Designing a nanobody against shikimate kinase

A lone arginine stands among the glutamates of a helix on bacterial shikimate kinase, beside a patch of aliphatic and aromatic side chains. This is the site that a nanobody is modelled against. All structures and binding effects here come from computation, not measurement.

Target: MKREVKNMNIFLVGYRCSGKTSVGKTLARKLHRPFADADEELVRENNMSISDMVAQHGWDYFRQQERAVIRQLSSFDNYVIATGGGAILNPDNITDMKNSGFVVWLKATARTIRYRILLDKITETQRPALTDKGLLEEIEDLLAIRNPLYEKAMDMSVETDTPDADGICDIILKNFKTG

Starting nanobody: DVQLVESGGGLVQAGGSLRVSCAASGRTSRIFSMGWFRQAPGKEREFVAAISGAGGNTYYADSVKGRFTISRDSAKNTVYLQMNSLKPEDTAVYYCAARVPGVDKGNDDPEGYDYWGQGTQVTVSS

Predicted complex (target, then binder):
Amino acid sequence: MKREVKNMNIFLVGYRCSGKTSVGKTLARKLHRPFADADEELVRENNMSISDMVAQHGWDYFRQQERAVIRQLSSFDNYVIATGGGAILNPDNITDMKNSGFVVWLKATARTIRYRILLDKITETQRPALTDKGLLEEIEDLLAIRNPLYEKAMDMSVETDTPDADGICDIILKNFKTG
Amino acid sequence: DVQLVESGGGLVQAGGSLRVSCAASGRTSRIFSMGWFRQAPGKEREFVAAISGAGGNTYYADSVKGRFTISRDSAKNTVYLQMNSLKPEDTAVYYCAARVPGVDKGNDDPEGYDYWGQGTQVTVSS
């Protein structure tokens, strides 16, 4: 019998709209563990939205705040933690997540991500997609950069293109508990 | 578990200054951020100031901005509230509060805080 991974956190990594929040909440409920979303903690810690944070203070400031939140969350036990899509850009975040938890990469295709972004009431306004690149091409470009980093950080991956949080969680639980 | 103990309250003349402090003990690694609330007789508990755990950001109620300063000494697990230019309407019991991660409430919402001190009385005479 393999030992259960007690006291370890479970970190969910993946690009925006890959299902980290919905899967994370469902997983936390199934494990009877608390759930935290690093981006929501960032919003609380700064009393402003991420878009306002970047607009007013820049990306370097946002990444510094993100680093601080992930470091603090990594010091807790038994949390299910959803992380922002760019959290893996800082290798110190990867180190903290791997030292304190089990890392699950929630994968989705660029087409699925585009569809989910467009379903959000906050759509891409004022983007000159018709003059440069479409939204799909922008997502593909970012995934090409980030997917190798998610793969390096992960202990496992799960495809989330089919919206089935319970089924996705069952796959994660099978691999988490058995090793 | 986590215990919060306020100190430094007292009687002060209008226009004066006072510093209250809150020492955290026990399982302090569970604390994500801390804040101060106050309650005057016959009134509801109201937000005063908060200090974030991760970035050290500070937030103030409009009624105290420019007069009060919240700070933290992480080595001592202590949070301070420096209160300057005190007014009679600042008279209240001041409560220290702390929260854990994952609560979907703002820093100014008392329902977002898991641990509370017993309070310290601040009285500002006219």
């Amino acid at each position: 019998m393999k030992r259960e991974v007690k006291n370890m956190n479970i970190f969910l990594v993946g690009y925006r709209c890959s299902g980290k929040t919905s899967v994370g909440k469902t997983l936390a409920r199934k494990l009877h563990r608390p759930f935290a979303d690093a981006d929501e903690e960032l919003v609380r810690e700064n009393n402003m939205s991420i878009s306002d944070m970047v607009a007013q203070h820049g990306w370097d400031y946002f990444r510094q705040q993100e680093r601080a939140v992930i470091r603090q969350l990594s010091s807790f036990d038994n949390y299910v933690i959803a992380t922002g899509g760019g959290a893996i850009l800082n290798p110190d975040n990867i180190t903290d997540m791997k030292n304190s938890g089990f890392v699950v990469w929630l994968k989705a295709t660029a087409r699925t991500i585009r569809y989910r972004i467009l379903l959000d009431k906050i759509t891409e306004t004022q983007r000159p997609a018709l003059t440069d690149k479409g939204l799909l091409e922008e997502i593909e470009d970012l995934l090409a950069i980030r997917n190798p980093l998610y793969e390096k950080a992960m202990d496992m991956s799960v495809e989330t293109d089919t919206p089935d949080a319970d089924g996705i969680c069952d796959i994660i639980l099978k691999n988490f508990k058995t090793g | 578990d986590v215990q919060l103990v306020e100190s430094g309250g007292g009687l002060v003349q209008a226009g004066g200054s006072l510093r209250v402090s809150c020492a955290a003990s026990g399982r302090t690694s569970r604390i994500f951020s801390m804040g101060w609330f106050r309650q005057a007789p016959g009134k509801e508990r109201e937000f005063v100031a908060a200090i974030s755990g991760a970035g050290g950001n500070t937030y103030y109620a409009d009624s105290v901005k420019g007069r009060f300063t919240i700070s933290r000494d992480s080595a001592k697990n202590t949070v301070y509230l420096q209160m300057n230019s005190l007014k009679p309407e600042d008279t209240a019991v001041y409560y220290c509060a702390a929260r854990v991660p994952g609560v979907d409430k703002g820093n100014d919402d008392p329902e977002g805080y898991d641990y509370w001190g017993q309070g310290t009385q601040v009285t500002v005479s006219s």

Numbering runs sequentially along each chain, without an antibody scheme. Each step makes substitutions in the parent sequence, the best nanobody so far, and is compared with it.

Step 1. Q: What does F32I do in CDR1, where the ring rests against target E41, E45, Q72, L73 and F76? A: It underperforms badly in silico and is dropped. No reliable complex emerges, perhaps because a shorter, branched side chain cannot span this broad patch.

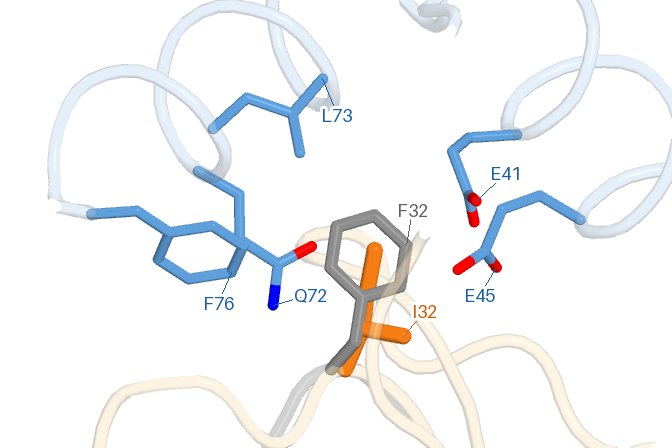
F32I near target E41, E45, Q72, L73 and F76, with the old side chain gray, the new one orange and target residues blue. Throughout, dashed lines are the polar contacts of just the one model drawn; the text follows the consensus of the predictions, so the two can differ.

Step 2. Q: How does N107R fare in CDR3, replacing an asparagine that hydrogen-bonds to the backbone of target R44? A: It is superior by the score and is kept. The arginine bonds to the backbone of target E45, and its charge may suit this acidic helix. Binder F32 also reaches target V69, while binder S52 and G53 lose their bonds to E45.

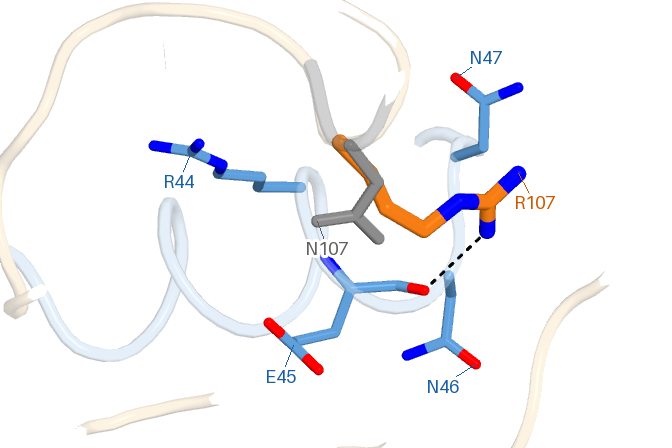
N107R beside target R44, E45, N46 and N47.

Step 3. Q: In CDR3, R99 forms salt bridges with target E41 and E45, and P101 lies against target L73, F76 and Y79. What follows from R99Q/P101L? A: The pair is far inferior by the score and is discarded. The model cannot place it with confidence. Lost charge pairing or a looser loop could be responsible.

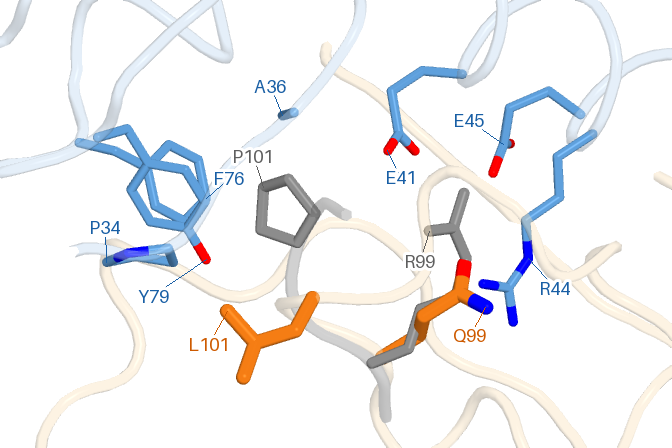
R99Q/P101L, overlaid on the parent's pose, near target E41, R44, E45, F76 and Y79.

Step 4. Q: What about S52R/Y59F in CDR2? The serine now only grazes target E45, while the tyrosine bonds to that residue's backbone and leans on E45 and N46. A: This variant outperforms in silico and becomes the parent sequence. R52 forms a salt bridge with E45, as binder R99 loses its own, and hydrogen-bonds to target Q65. F59 stays against E45 without the hydroxyl. Arginine's reach and charge plausibly help, though neither substitution is tested alone.

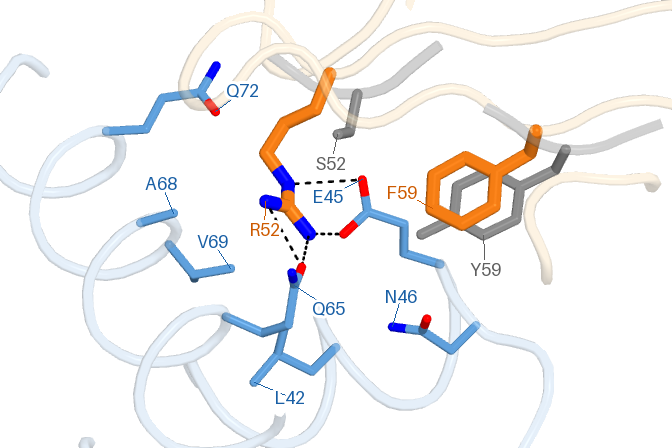
S52R/Y59F near target E45, N46, Q65 and V69.

Step 5. Q: How does CDR3 take P101V/K105Q, where the proline contacts target E41, L73, F76 and Y79 and the lysine brushes target R44? A: It underperforms by a wide margin in silico, so the parent stays. No dependable pose appears. Valine may fail to hold proline's backbone shape, but the two effects cannot be separated.

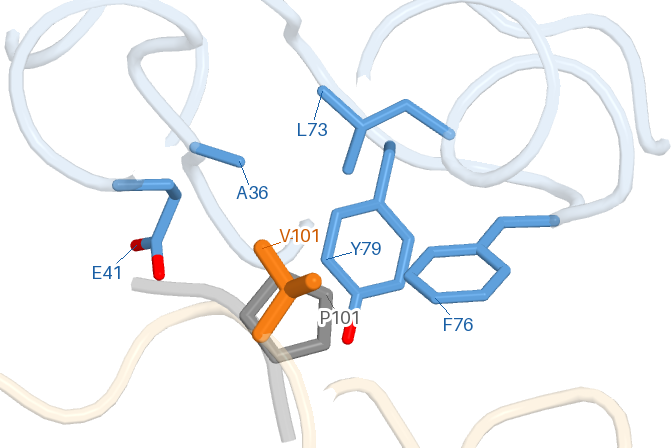
P101V near target E41, L73, F76 and Y79.

Step 6. Q: G55 in CDR2 has no stable target contact, and K105 hardly meets target R44. What does G55K/K105R bring? A: By the score it is much inferior, and it is set aside. Its placement is uncertain, and the old contacts do not explain why.

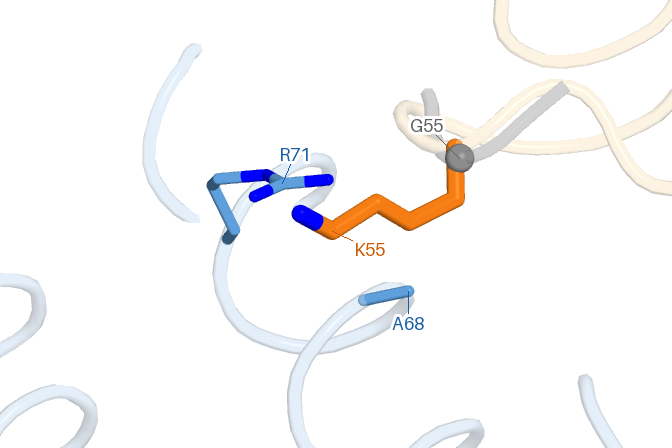
G55K, overlaid on the parent's pose, near target A68 and R71.

Step 7. Q: What happens with R30K/N57Q, where the CDR1 arginine skims target F76 and the CDR2 asparagine hydrogen-bonds to target Q65? A: The pair proves superior by the score and carries forward. K30 remains peripheral, while Q57 keeps the bond and also nestles against Q65. Its extra methylene may improve the fit, although the credit belongs to the pair.

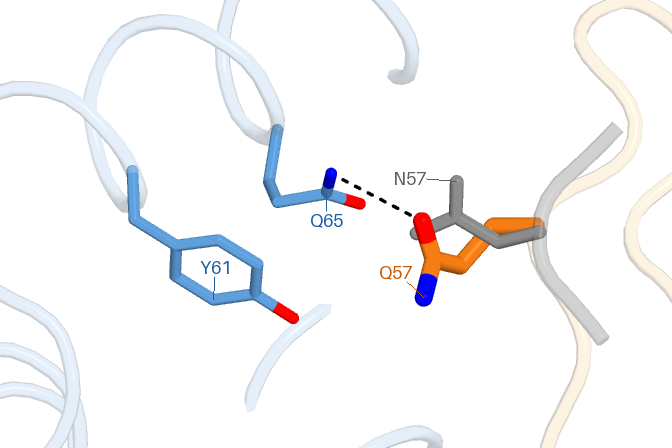
N57Q near target Y61 and Q65.

Step 8. Q: F32 covers target E41, V69, Q72, L73 and F76, and D104 in CDR3 forms a salt bridge with target R44. How does F32L/D104Q compare? A: It underperforms heavily in silico and is dropped. L32 retains only E41 and Q72, and Q104 loses the bridge. Together with step 1, this suggests that aliphatic side chains cover the patch poorly, though the lost bridge may contribute.

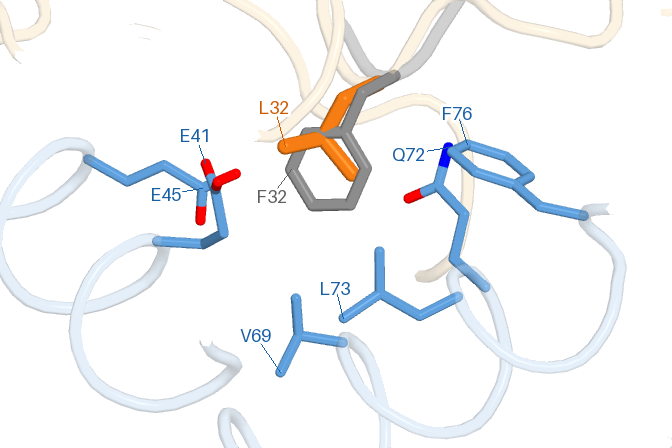
F32L near target E41, V69, Q72, L73 and F76.

Step 9. Q: What does R99P do, replacing an arginine paired with target E41 but close to the like charge of target R44? A: The variant is far inferior by the score and is not kept. It yields no trustworthy pose. Proline removes a backbone NH and restricts the chain, which may distort the base of CDR3.

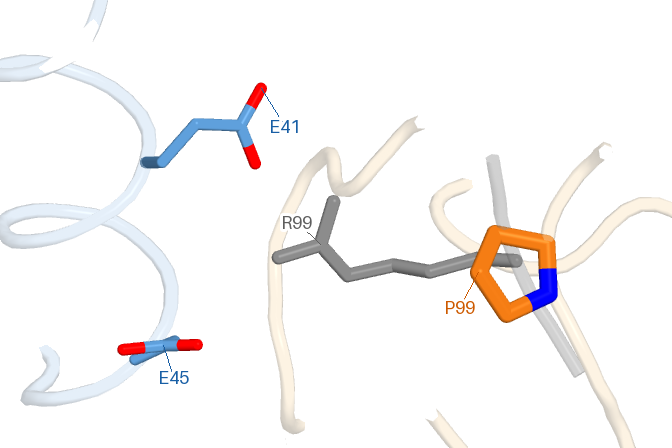
R99P, overlaid on the parent's pose, near target E41 and E45.

Step 10. Q: K30 sits at the fringe of target F76, while R52 pairs with target E45, bonds to Q65 and contacts V69. What comes of K30I/R52G? A: In silico it underperforms sharply, leaving the parent unchanged. I30 is still peripheral, and G52 retains only a faint touch on E45. Losing the arginine's contacts is the likelier cause.

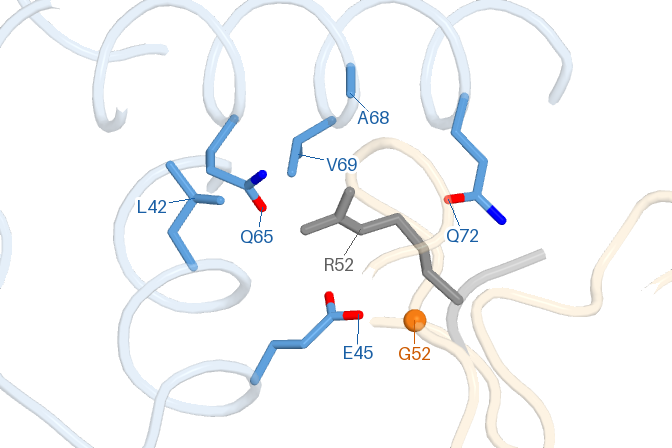
R52G near target E45, Q65 and V69.

Step 11. Q: How does R52S/D104F fare, replacing the salt-bridge partners of target E45 and R44, respectively? A: It is greatly inferior by the score and is discarded. S52 scarcely reaches E45, and F104 settles against target D37 and E40. Binder S33 and R99 pick up E45, apparently without making up for the two lost bridges.

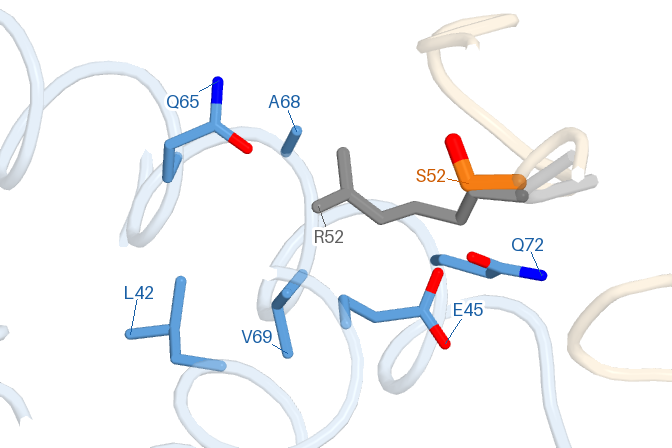
R52S near target E45, Q65 and V69.

Step 12. Q: What does P101L do alone, where the proline lies against target L73, F76 and Y79 and its backbone bonds to Y79? A: It underperforms markedly in silico and is dropped. Leucine keeps those neighbours and adds target A36 and E41, but the backbone bond disappears and binder F32 loses L73 and F76. Proline's compact, rigid ring probably lets both residues share the patch, which also fits steps 3 and 5.

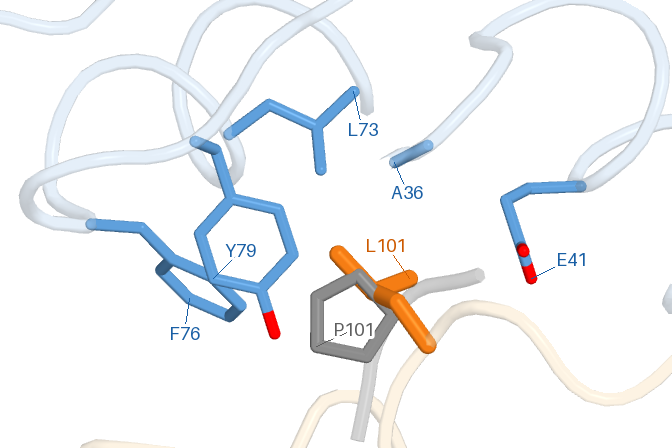
P101L near target A36, E41, L73, F76 and Y79.

Step 13. Q: In CDR3, the G102 backbone bonds to target E41, while R107 bonds to the backbone of target R44 and E45 and rests on E45 and N47. What about G102L/R107K? A: The result is far inferior by the score, and the parent stands. No convincing complex forms. Leucine may crowd the loop, or lysine may poorly replace arginine's flat, hydrogen-bonding head.

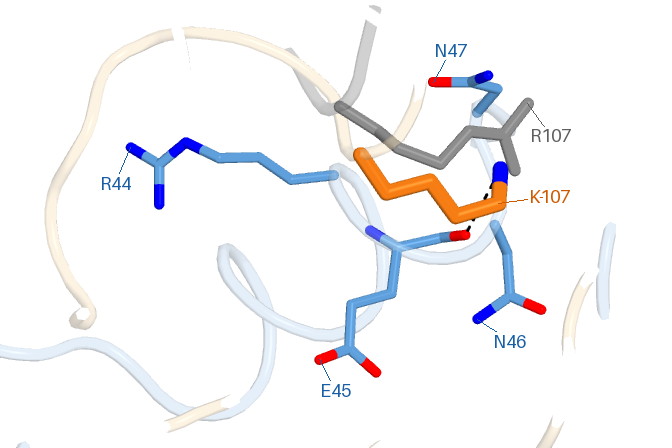
R107K beside target R44, E45, N46 and N47.

Step 14. Q: What is the effect of R99Y, given the arginine's salt bridge with target E41 and its proximity to target R44? A: It outperforms the parent in silico and is adopted. Y99 lies against R44, as does binder R107, and the binder K105 backbone bonds to it. R44 loses its salt bridge with binder D104 and its backbone bonds with binder V103 and R107. A neutral ring probably relieves charge repulsion and offers arginine a flat surface, without proline's backbone constraint.

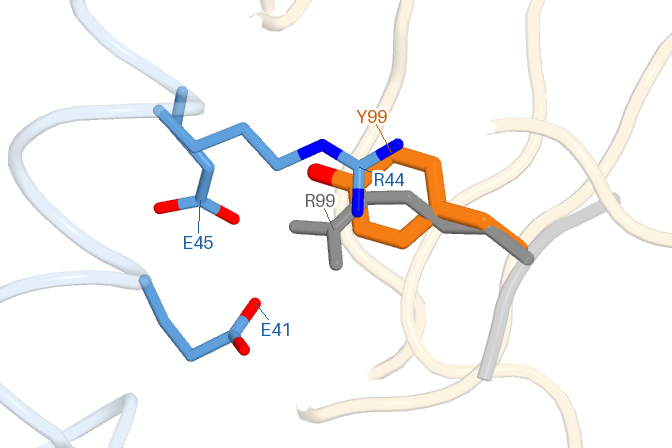
R99Y near target E41, R44 and E45.

Step 15. Q: In CDR3, V100 only brushes target R44 and Y79, and D104 now has no lasting contact. How does V100G/D104S turn out? A: Superior by the score, it is kept. The G100 backbone bonds to R44, S104 grazes it, and binder V103 settles onto target E40, E41 and R44. Binder P101 and K105 lose their backbone bonds to Y79 and R44, respectively. Glycine may let the loop reseat, but its share is not isolated.

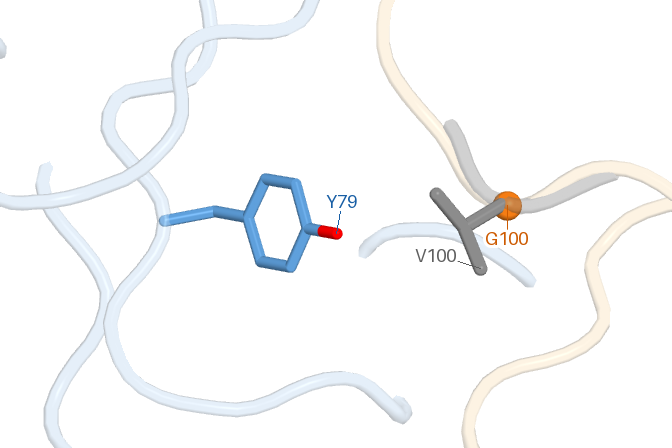
V100G near target Y79.

The best design carries R30K/S52R/N57Q/Y59F/R99Y/V100G/D104S/N107R. It far outperforms the start in silico, with a confidently predicted interface.

Final nanobody: DVQLVESGGGLVQAGGSLRVSCAASGRTSKIFSMGWFRQAPGKEREFVAAIRGAGGQTFYADSVKGRFTISRDSAKNTVYLQMNSLKPEDTAVYYCAAYGPGVSKGRDDPEGYDYWGQGTQVTVSS

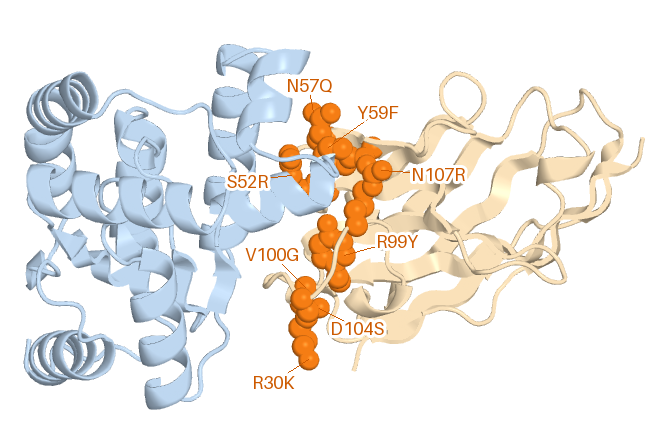
The final complex, with the target pale blue, the binder pale orange and side chains that differ from the start as orange spheres.

What does this target want from a binder? On the patch around target L73, F76 and Y79, the predictions favor an aromatic ring at binder position 32 beside a compact proline at 101. Around target E45 they favor arginines at 52 and 107, with F59 alongside and Q57 reaching target Q65. Against target R44 they favor a neutral aromatic at 99. Glycines at 100 and 102 supply backbone bonds to target R44 and E41, and V103 rests on the same helix.

They disfavor isoleucine at 32, proline at 99 and leucine at 101. On evidence from paired substitutions only, they also disfavor leucine at 32 and glycine or serine at 52. Salt bridges need not all survive: here, giving two up as a ring moves against target R44 improves predicted binding.